The target is a cupin from Bacteroidota, with this sequence: MEVLSLLENITYAENHPAAQVLINNAYSKEIRIAFREGQEMKAHKAPYPIVIEIVEGCIDFGVEAQRYLLPKGSLITLEGNIVHDLKATADSIIRLSLYKADQIERVQQVAKGN

The starting binder is a nanobody, numbered sequentially along its chain: QVQLQESGGGLVQPGGSLRLSCAASGFTLDDYALSWVRQAPGEGREWVSDILVPLDWPYYADSVKGRFTIARDNVKNTLYLLMDSLKSDDTAVYYCARSDVLSDDLSDYDYWGQGTQVTVSS

Co-folded model of the target and the binder:
């Protein structure tokens, strides 16, 4: 059992958002990302499904040529391989949950080799 | 024991290309932020590029954007820097470094490789 804080010991970077892996277990990775106002995560995609929570601040979120203004308390989910970007409109903290899809295949392989 | 071992440096003409490798041992790339940092002759260390490996989420210094690509191979536990359109200003020792935090502040990096020399000269 581990108890961790999204809001303590926060590092900010100068030229891009700062990110830290807080939790890494068999099924998910939980990452805190800290933005100064104006910082962005430029267009990118993850190979896994994700959930993003706005813990503090506000994020201008871009996906599929649309923009969504996400204040504190917002949640958004994406399937893997969907291109998106984030732009902080205020100093912000987000929680990114990344779900490890390869665990499904490992269970199937064990069942086949029994 | 954590180790980072760079290779792939050398002498190249302007406009040329190189691929740097950073072989990691003692940890998996998946849990950490990885950076390339360079130090030109007579200069301080300059952050070049970093990636939070599980997200494949690269960042680049403005001076290398569009020319350099950071990449990784989790099977080989190796980080790469693909350098294209090299200029004389890219001459430096290139280091690989690891941190718990994806950051462009070099004081956040706790393990460093020995460096590999890149020389761009006509």
């Amino acid at each position: 059992m581990e108890v961790l804080s999204l809001l303590e010991n926060i590092t900010y970077a100068e030229n891009h958002p700062a990110a830290q892996v807080l939790i890494n277990n068999a099924y998910s990775k939980e990452i805190r990302i800290a933005f100064r106002e104006g910082q962005e995560m430029k267009a990118h995609k993850a190979p896994y499904p994700i959930v993003i929570e706005i813990v503090e601040g506000c994020i201008d979120f871009g996906v599929e040529a649309q923009r969504y203004l996400l204040p504190k308390g917002s949640l958004i989910t994406l399937e893997g391989n969907i291109v998106h970007d984030l732009k902080a409109t205020a100093d912000s903290i987000i929680r990114l949950s990344l779900y490890k899809a390869d665990q499904i295949e490992r269970v199937q392989q064990v069942a086949k080799g029994n | 024991q954590v180790q980072l071992q760079e290779s792939g440096g050398g002498l190249v003409q302007p406009g040329g290309s190189l691929r740097l490798s950073c072989a990691a041992s003692g940890f998996t790339l998946d849990d950490y932020a990885l950076s390339w940092v360079r130090q030109a002759p007579g200069e301080g260390r300059e952050w070049v590029s970093d990636i939070l490996v599980p997200l494949d989420w690269p960042y680049y210094a403005d001076s290398v954007k569009g020319r350099f690509t950071i990449a990784r191979d989790n099977v080989k536990n190796t980080l790469y820097l693909l350098m294209d359109s090299l200029k004389s200003d890219d001459t430096a020792v290139y280091y690989c470094a690891r941190s718990d935090v994806l950051s462009d502040d070099l004081s956040d990096y706790d393990y460093w490789g020995q460096g590999t020399q890149v020389t761009v000269s006509s």

All structures and binding effects here are computed predictions, with no experimental measurement behind them.

What happens on mutating the binder's aspartate 30 to phenylalanine and aspartate 31 to glutamate in CDR1, along with tyrosine 59 to glycine in CDR2? The design is predicted to bind far worse, so the starting sequence stays. The aspartates had formed salt bridges with the target's Lys29, and Tyr59 had rested against its His16 and Pro17. No reliable pose emerges, and the blame cannot be divided.

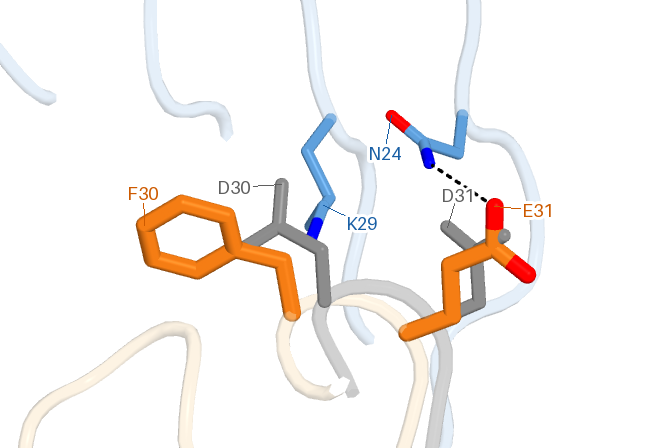
Aspartate 30 to phenylalanine and aspartate 31 to glutamate, with old side chains gray, new ones orange, and target Asn24 and Lys29 blue. Throughout, dashed lines are the polar contacts of just the one model drawn; the text counts only contacts that most of the models share.

How does the binder fare with aspartate 30 to asparagine and, in CDR3, aspartate 104 to glutamate? Predicted binding is far worse, and the pair is dropped. Asparagine removes a charge that faced target Lys29, while glutamate lengthens a side chain that hydrogen-bonded to the target's Glu14–Asn15 loop. Either could matter, but the complex is too uncertain to tell.

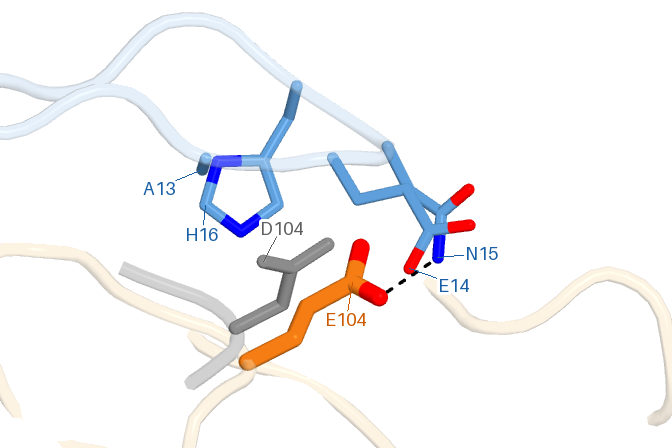
Aspartate 104 to glutamate, beside target Ala13 through His16.

What about leucine 102 to phenylalanine in CDR3? This design is predicted to bind worse, so leucine remains. Leu102 lies against the target's His16 and Ala19 and pairs its backbone with that of Ala19. A bulkier ring may disturb this pairing, though there is no dependable pose to confirm it.

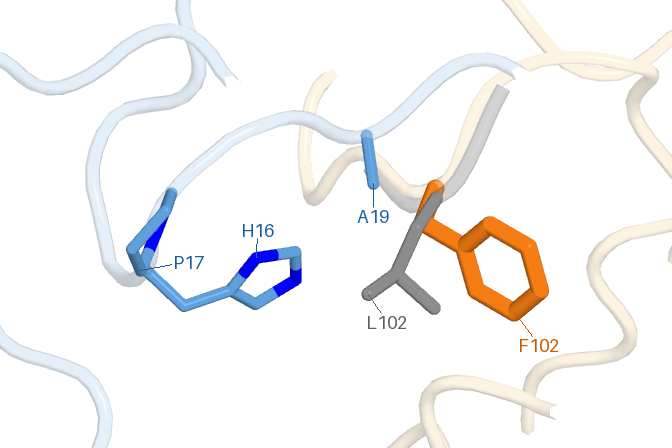
Leucine 102 to phenylalanine, near target His16, Pro17 and Ala19.

What does proline 54 to alanine do in CDR2? It is predicted to bind better and becomes the best design so far. Alanine still touches target Lys29, and the binder's Leu52 now reaches target Ala19 and Val21. Binder Asp30 trades a backbone hydrogen bond with Lys29 for a hydrogen bond to target Asn24. Removing the rigid proline may let the loop settle closer.

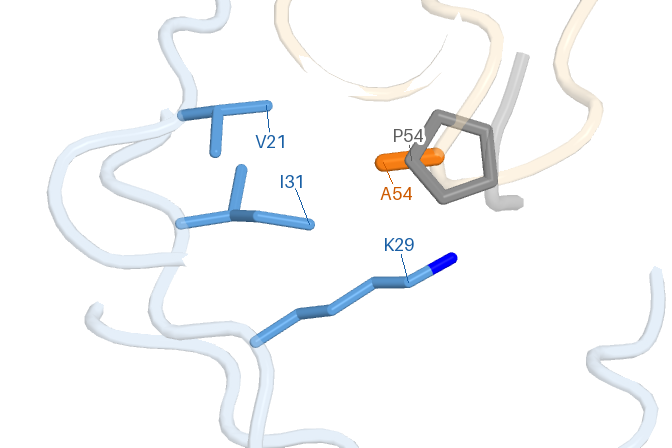
Proline 54 to alanine, with target Val21, Lys29 and Ile31.

What follows from leucine 52 to phenylalanine in CDR2 with serine 103 to threonine in CDR3? Better binding is predicted, and both are carried forward. Phe52 covers the target's Ala19, Val21 and Ile31 as leucine did, and adds Gln20. Where serine only grazed the target, Thr103 meets its Thr11 and hydrogen-bonds to its Tyr12 backbone. A broad ring plausibly suits the mostly nonpolar patch, but either mutation could supply the gain.

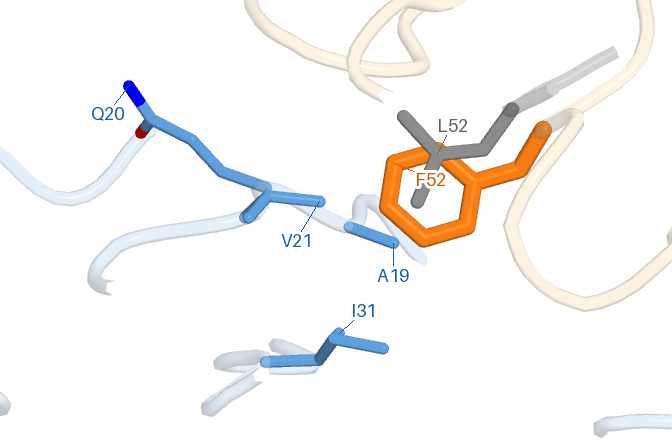
Leucine 52 to phenylalanine, with target Ala19, Gln20, Val21 and Ile31.

How do tryptophan 57 to isoleucine in CDR2 and threonine 103 to aspartate compare? Together they are predicted to bind worse, and neither is kept. Ile57 holds on to target Met41 and picks up Lys42 and His44, but gives up Pro17, Ala19 and Ile33. Asp103 loses the hydrogen bond to the target's Tyr12 backbone. The cost could lie at either position.

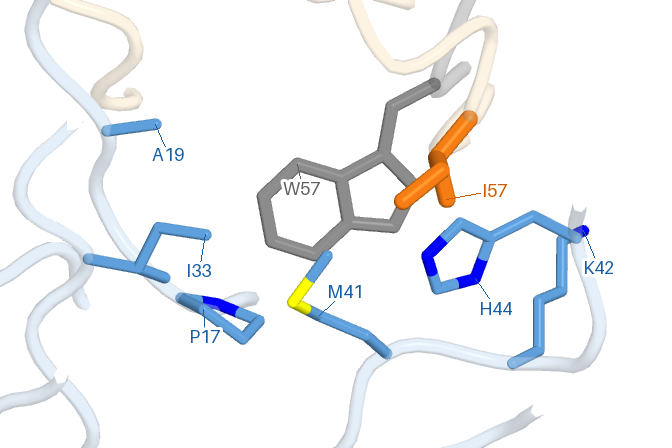
Tryptophan 57 to isoleucine, among target Pro17, Ala19, Ile33, Met41, Lys42 and His44.

What if aspartate 31 goes to histidine, aspartate 50 to threonine in CDR2, and valine 101 to histidine in CDR3? The result is predicted to bind far worse and is set aside. His31 lacks the salt bridge to target Lys29 and the hydrogen bond to Asn24. Thr50 gives up the hydrogen bond to target His16, which the binder's framework Trp47 also leaves, and His101 loses target Thr11. These losses probably add up.

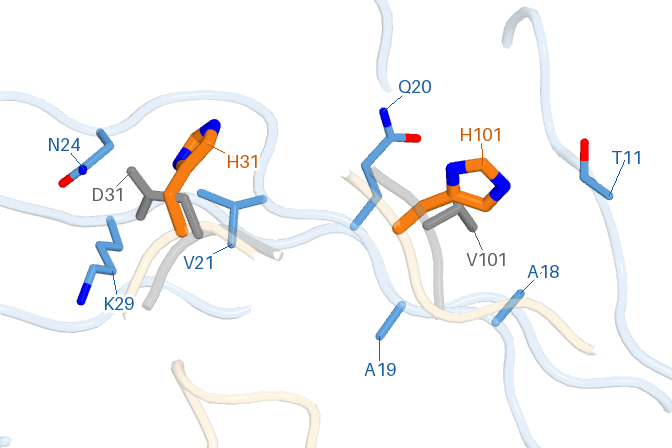
Aspartate 31 to histidine and valine 101 to histidine, with target residues including Thr11, Gln20, Asn24 and Lys29.

And aspartate 31 to asparagine alone? Predicted binding is about the same, and the mutation is not adopted. Asn31 still touches target Asn24 and replaces the salt bridge to Lys29 with a hydrogen bond. The binder's Asp30 takes over that salt bridge, which may compensate.

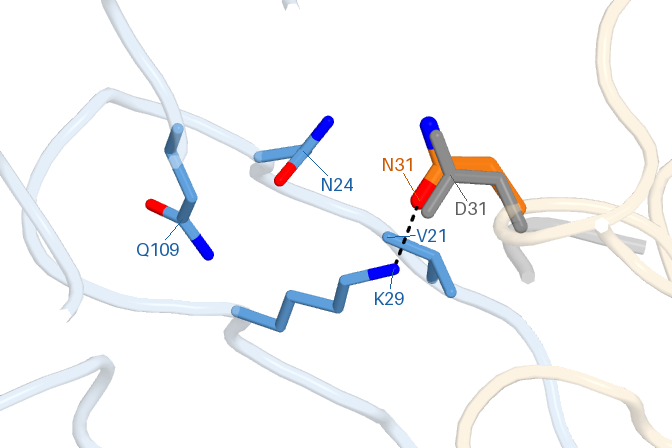
Aspartate 31 to asparagine, with target Val21, Asn24, Lys29 and Gln109.

What does aspartate 104 to glutamate do by itself? It is predicted to bind worse than the best design so far, so aspartate stays. Glu104 preserves the hydrogen bonds to target Glu14 and Asn15, but the binder's Thr103 loses its hold on target Thr11 and Tyr12. The extra methylene seems to fit only by displacing its neighbor.

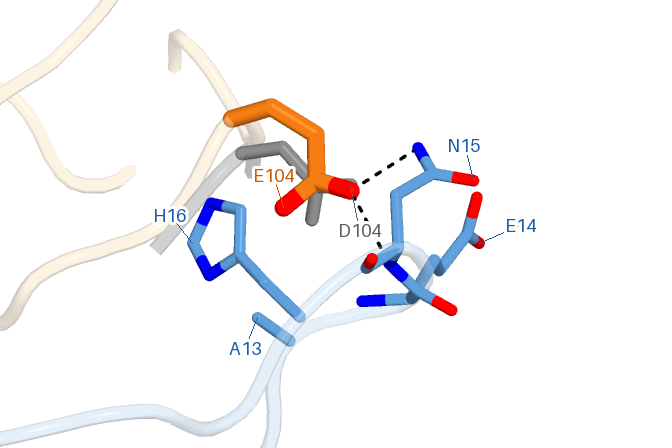
Aspartate 104 to glutamate, with target Ala13, Glu14, Asn15 and His16.

How does alanine 54 to valine turn out? The prediction is essentially unchanged, and alanine is retained. In this background Ala54 only brushes the target, whereas valine rests against its Lys29. That added contact apparently counts for little.

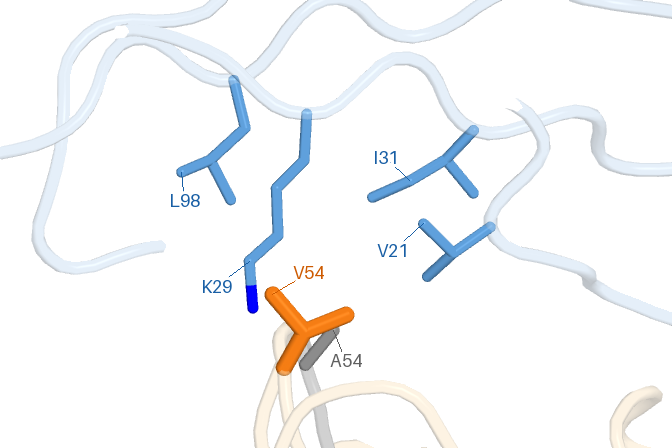
Alanine 54 to valine, near target Val21, Lys29, Ile31 and Leu98.

What comes of aspartate 100 to glycine with threonine 103 to lysine, both in CDR3? Far worse binding is predicted, and both are discarded. Position 100 hardly meets the target before or after, while Lys103 touches target Thr11 and Ala13 without the hydrogen bond to Tyr12. That loss may contribute, as may a loop loosened by glycine.

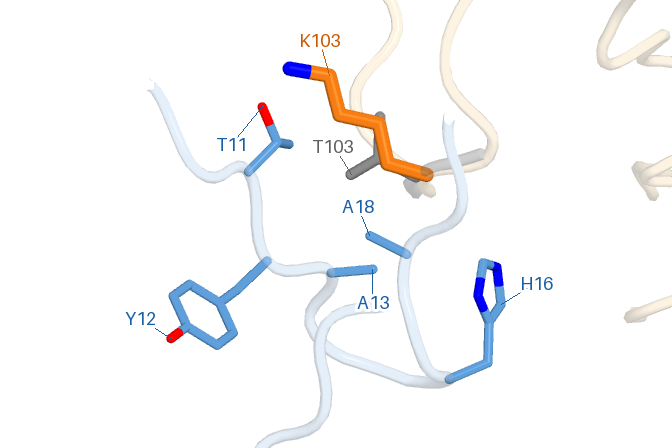
Threonine 103 to lysine, with target residues including Thr11, Tyr12 and Ala13.

What about aspartate 104 to asparagine? The design is predicted to bind far worse and is dropped. Asn104 keeps the hydrogen bond to the target's Glu14 backbone but loses those to Asn15, and binder Thr103 again parts from target Thr11 and Tyr12. An amide puts a donor in place of an acceptor oxygen, which likely suits this loop's NH groups poorly.

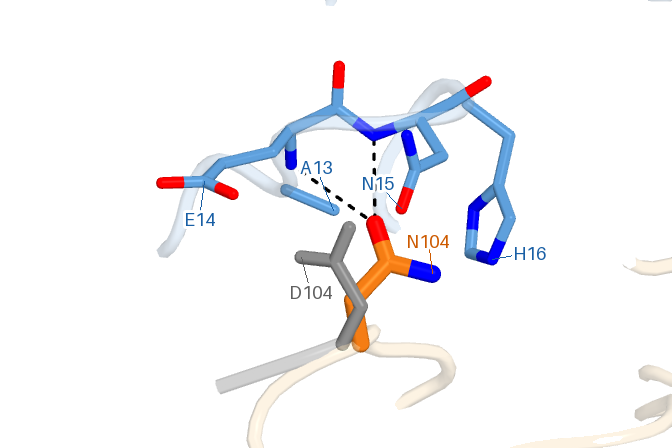
Aspartate 104 to asparagine, beside target Ala13 through His16.

How does the binder respond to aspartate 108 to leucine in CDR3? It is predicted to bind better, making this the best design so far. Aspartate scarcely reached target Thr11, while leucine settles against it. A nonpolar side chain is presumably a better partner for threonine's methyl group.

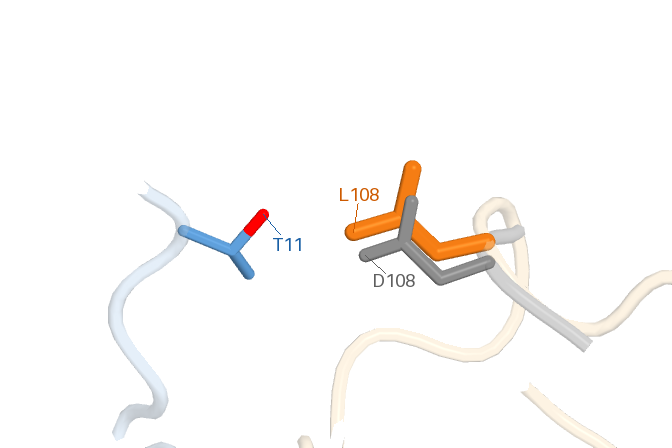
Aspartate 108 to leucine, next to target Thr11.

What happens when aspartate 31 to asparagine and alanine 54 to valine are combined with tryptophan 57 to valine? Predicted binding is better, and all three are kept. Asn31 hydrogen-bonds to target Lys29, which also gains contact with binder Val54 and a salt bridge from Asp30. Val57 touches only target Met41 and His44, covering less than tryptophan did, and the binder's framework Lys65 no longer sits near the like-charged target Lys42. The first two mutations were neutral separately, which hints at Val57, but the gain may need the combination.

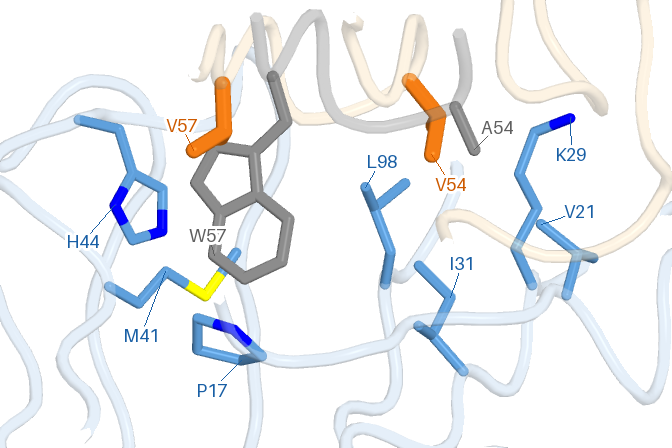
Tryptophan 57 to valine and alanine 54 to valine, with target residues including Lys29, Met41 and His44.

What is the effect of aspartate 50 to leucine with tyrosine 59 to serine? This pair is predicted to bind far worse and is not retained. Asp50 had hydrogen-bonded to target His16, while Tyr59 lay against it and Pro17. Leucine's side chain cannot make that bond and serine is much smaller than tyrosine, but without a trustworthy pose the explanation is tentative.

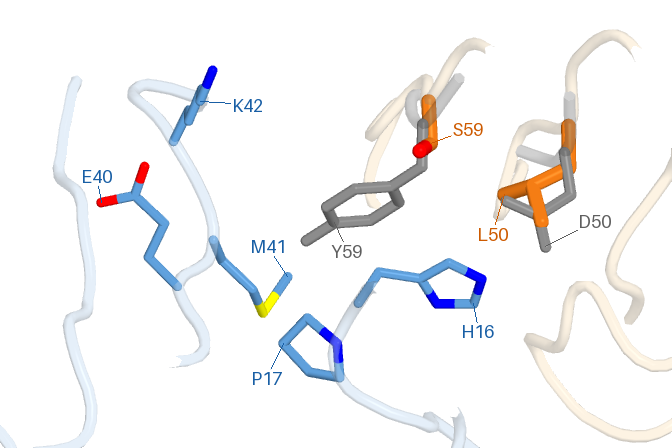
Tyrosine 59 to serine and aspartate 50 to leucine, with target residues including His16 and Pro17.

And tyrosine 59 to arginine? Binding is predicted to be far worse, so tyrosine stays. Arg59 hydrogen-bonds to target His16 but leaves Pro17, and the binder's Trp47 comes away from target Asn15 and His16. The new bond apparently cannot replace the aromatic packing around this loop.

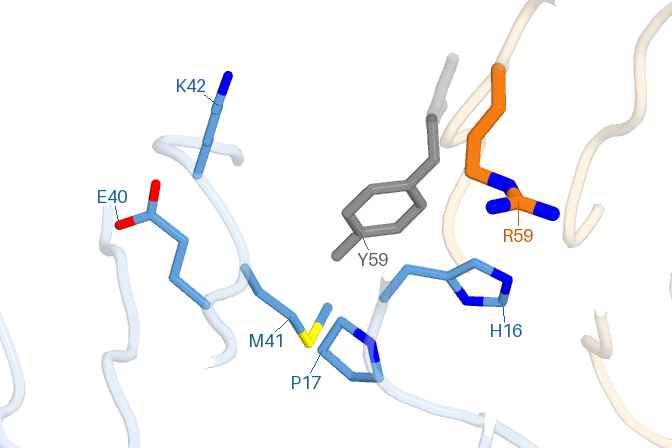
Tyrosine 59 to arginine, with target His16, Pro17 and Glu40 through Lys42.

How do valine 57 to histidine and valine 101 to serine fare? The design is predicted to bind far worse, and both valines remain. His57 keeps target Met41 and His44 and adds a hydrogen bond to the Lys42 backbone, but Ser101 loses target Thr11. The binder's Asp30 salt bridge, its Leu55 contact with target Ile31 and its Thr103 hydrogen bond also disappear, probably outweighing the addition.

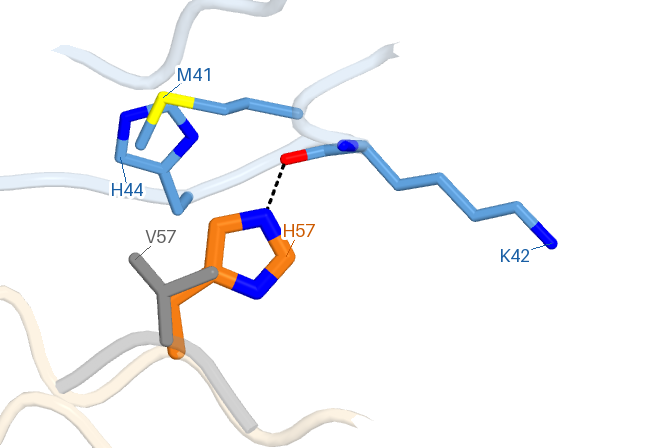
Valine 57 to histidine, near target Met41, Lys42 and His44.

What if tyrosine 59 goes to methionine, aspartate 100 to glutamine and aspartate 104 to arginine? Far worse binding is predicted, and none is kept. The mutations remove the ring against target His16 and Pro17 and the carboxylate that bonded to its Glu14–Asn15 loop. Arginine might seem attractive beside acidic Glu14, but its side chain cannot accept those hydrogen bonds. The complex cannot be modelled reliably, so the cause stays unresolved.

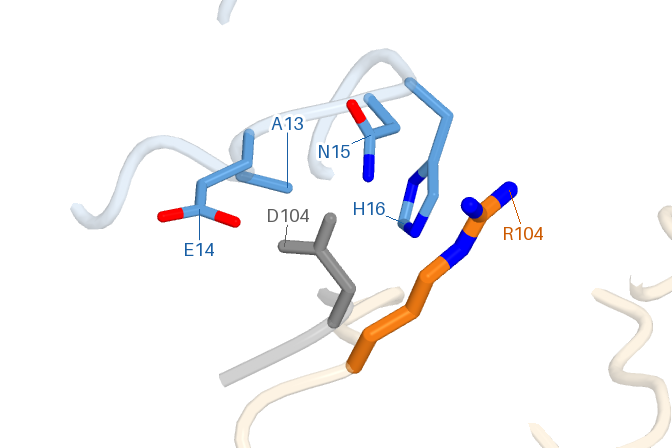
Aspartate 104 to arginine, beside target Ala13 through His16.

What does valine 101 to leucine do? It is predicted to bind worse, and valine is retained. Leucine touches the same target residues, Thr11 and Gln20, but binder Thr103 loses its contact with Thr11 and its hydrogen bond to Tyr12. The larger side chain may crowd it out.

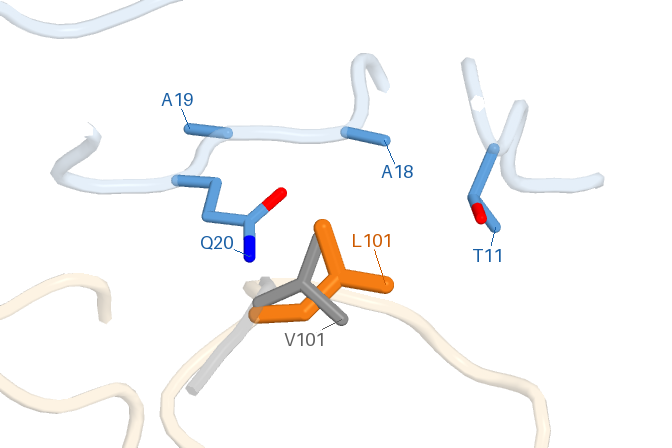
Valine 101 to leucine, with target Thr11, Ala18, Ala19 and Gln20.

The best design overall carries Asn31, Phe52, Val54, Val57, Thr103 and Leu108. Its interface is modelled with confidence, and it is predicted to bind far better than the start.

Its sequence is: QVQLQESGGGLVQPGGSLRLSCAASGFTLDNYALSWVRQAPGEGREWVSDIFVVLDVPYYADSVKGRFTIARDNVKNTLYLLMDSLKSDDTAVYYCARSDVLTDDLSLYDYWGQGTQVTVSS

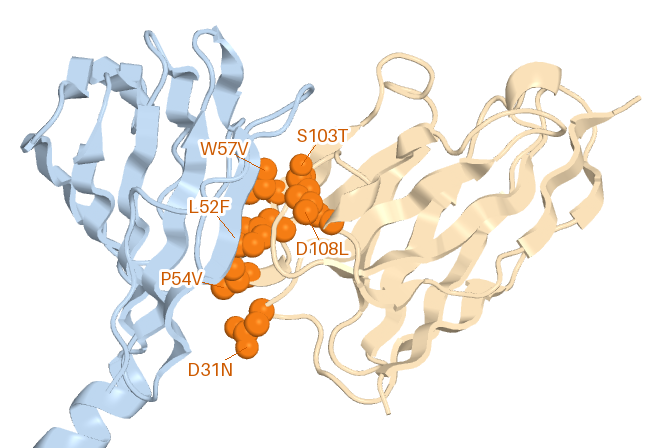
The final complex, with the target pale blue, the binder pale orange and the side chains that differ from the start as orange spheres.

The predictions favor a CDR3 closely fitted to the target from Thr11 to Gln20. On the binder, that means a short carboxylate at 104 for the Glu14–Asn15 loop, threonine at 103 for the Tyr12 backbone, leucine at 102 against Ala19, and nonpolar Val101 and Leu108 around Thr11. The target's His16 is best served by the binder's hydrogen-bonding Asp50 and aromatic Trp47 and Tyr59.

Elsewhere, the favored binder covers the target's nonpolar strand residues with Phe52 and Leu55, places compact Val57 at target Met41 and His44, and offers Asp30 and Asn31 to target Lys29. Alanine or valine is preferred to proline at binder position 54. The predictions argue against enlarging binder residues 101 or 102, lengthening or neutralizing Asp104, replacing the Tyr59 ring, or sacrificing the hydrogen bond made by Thr103.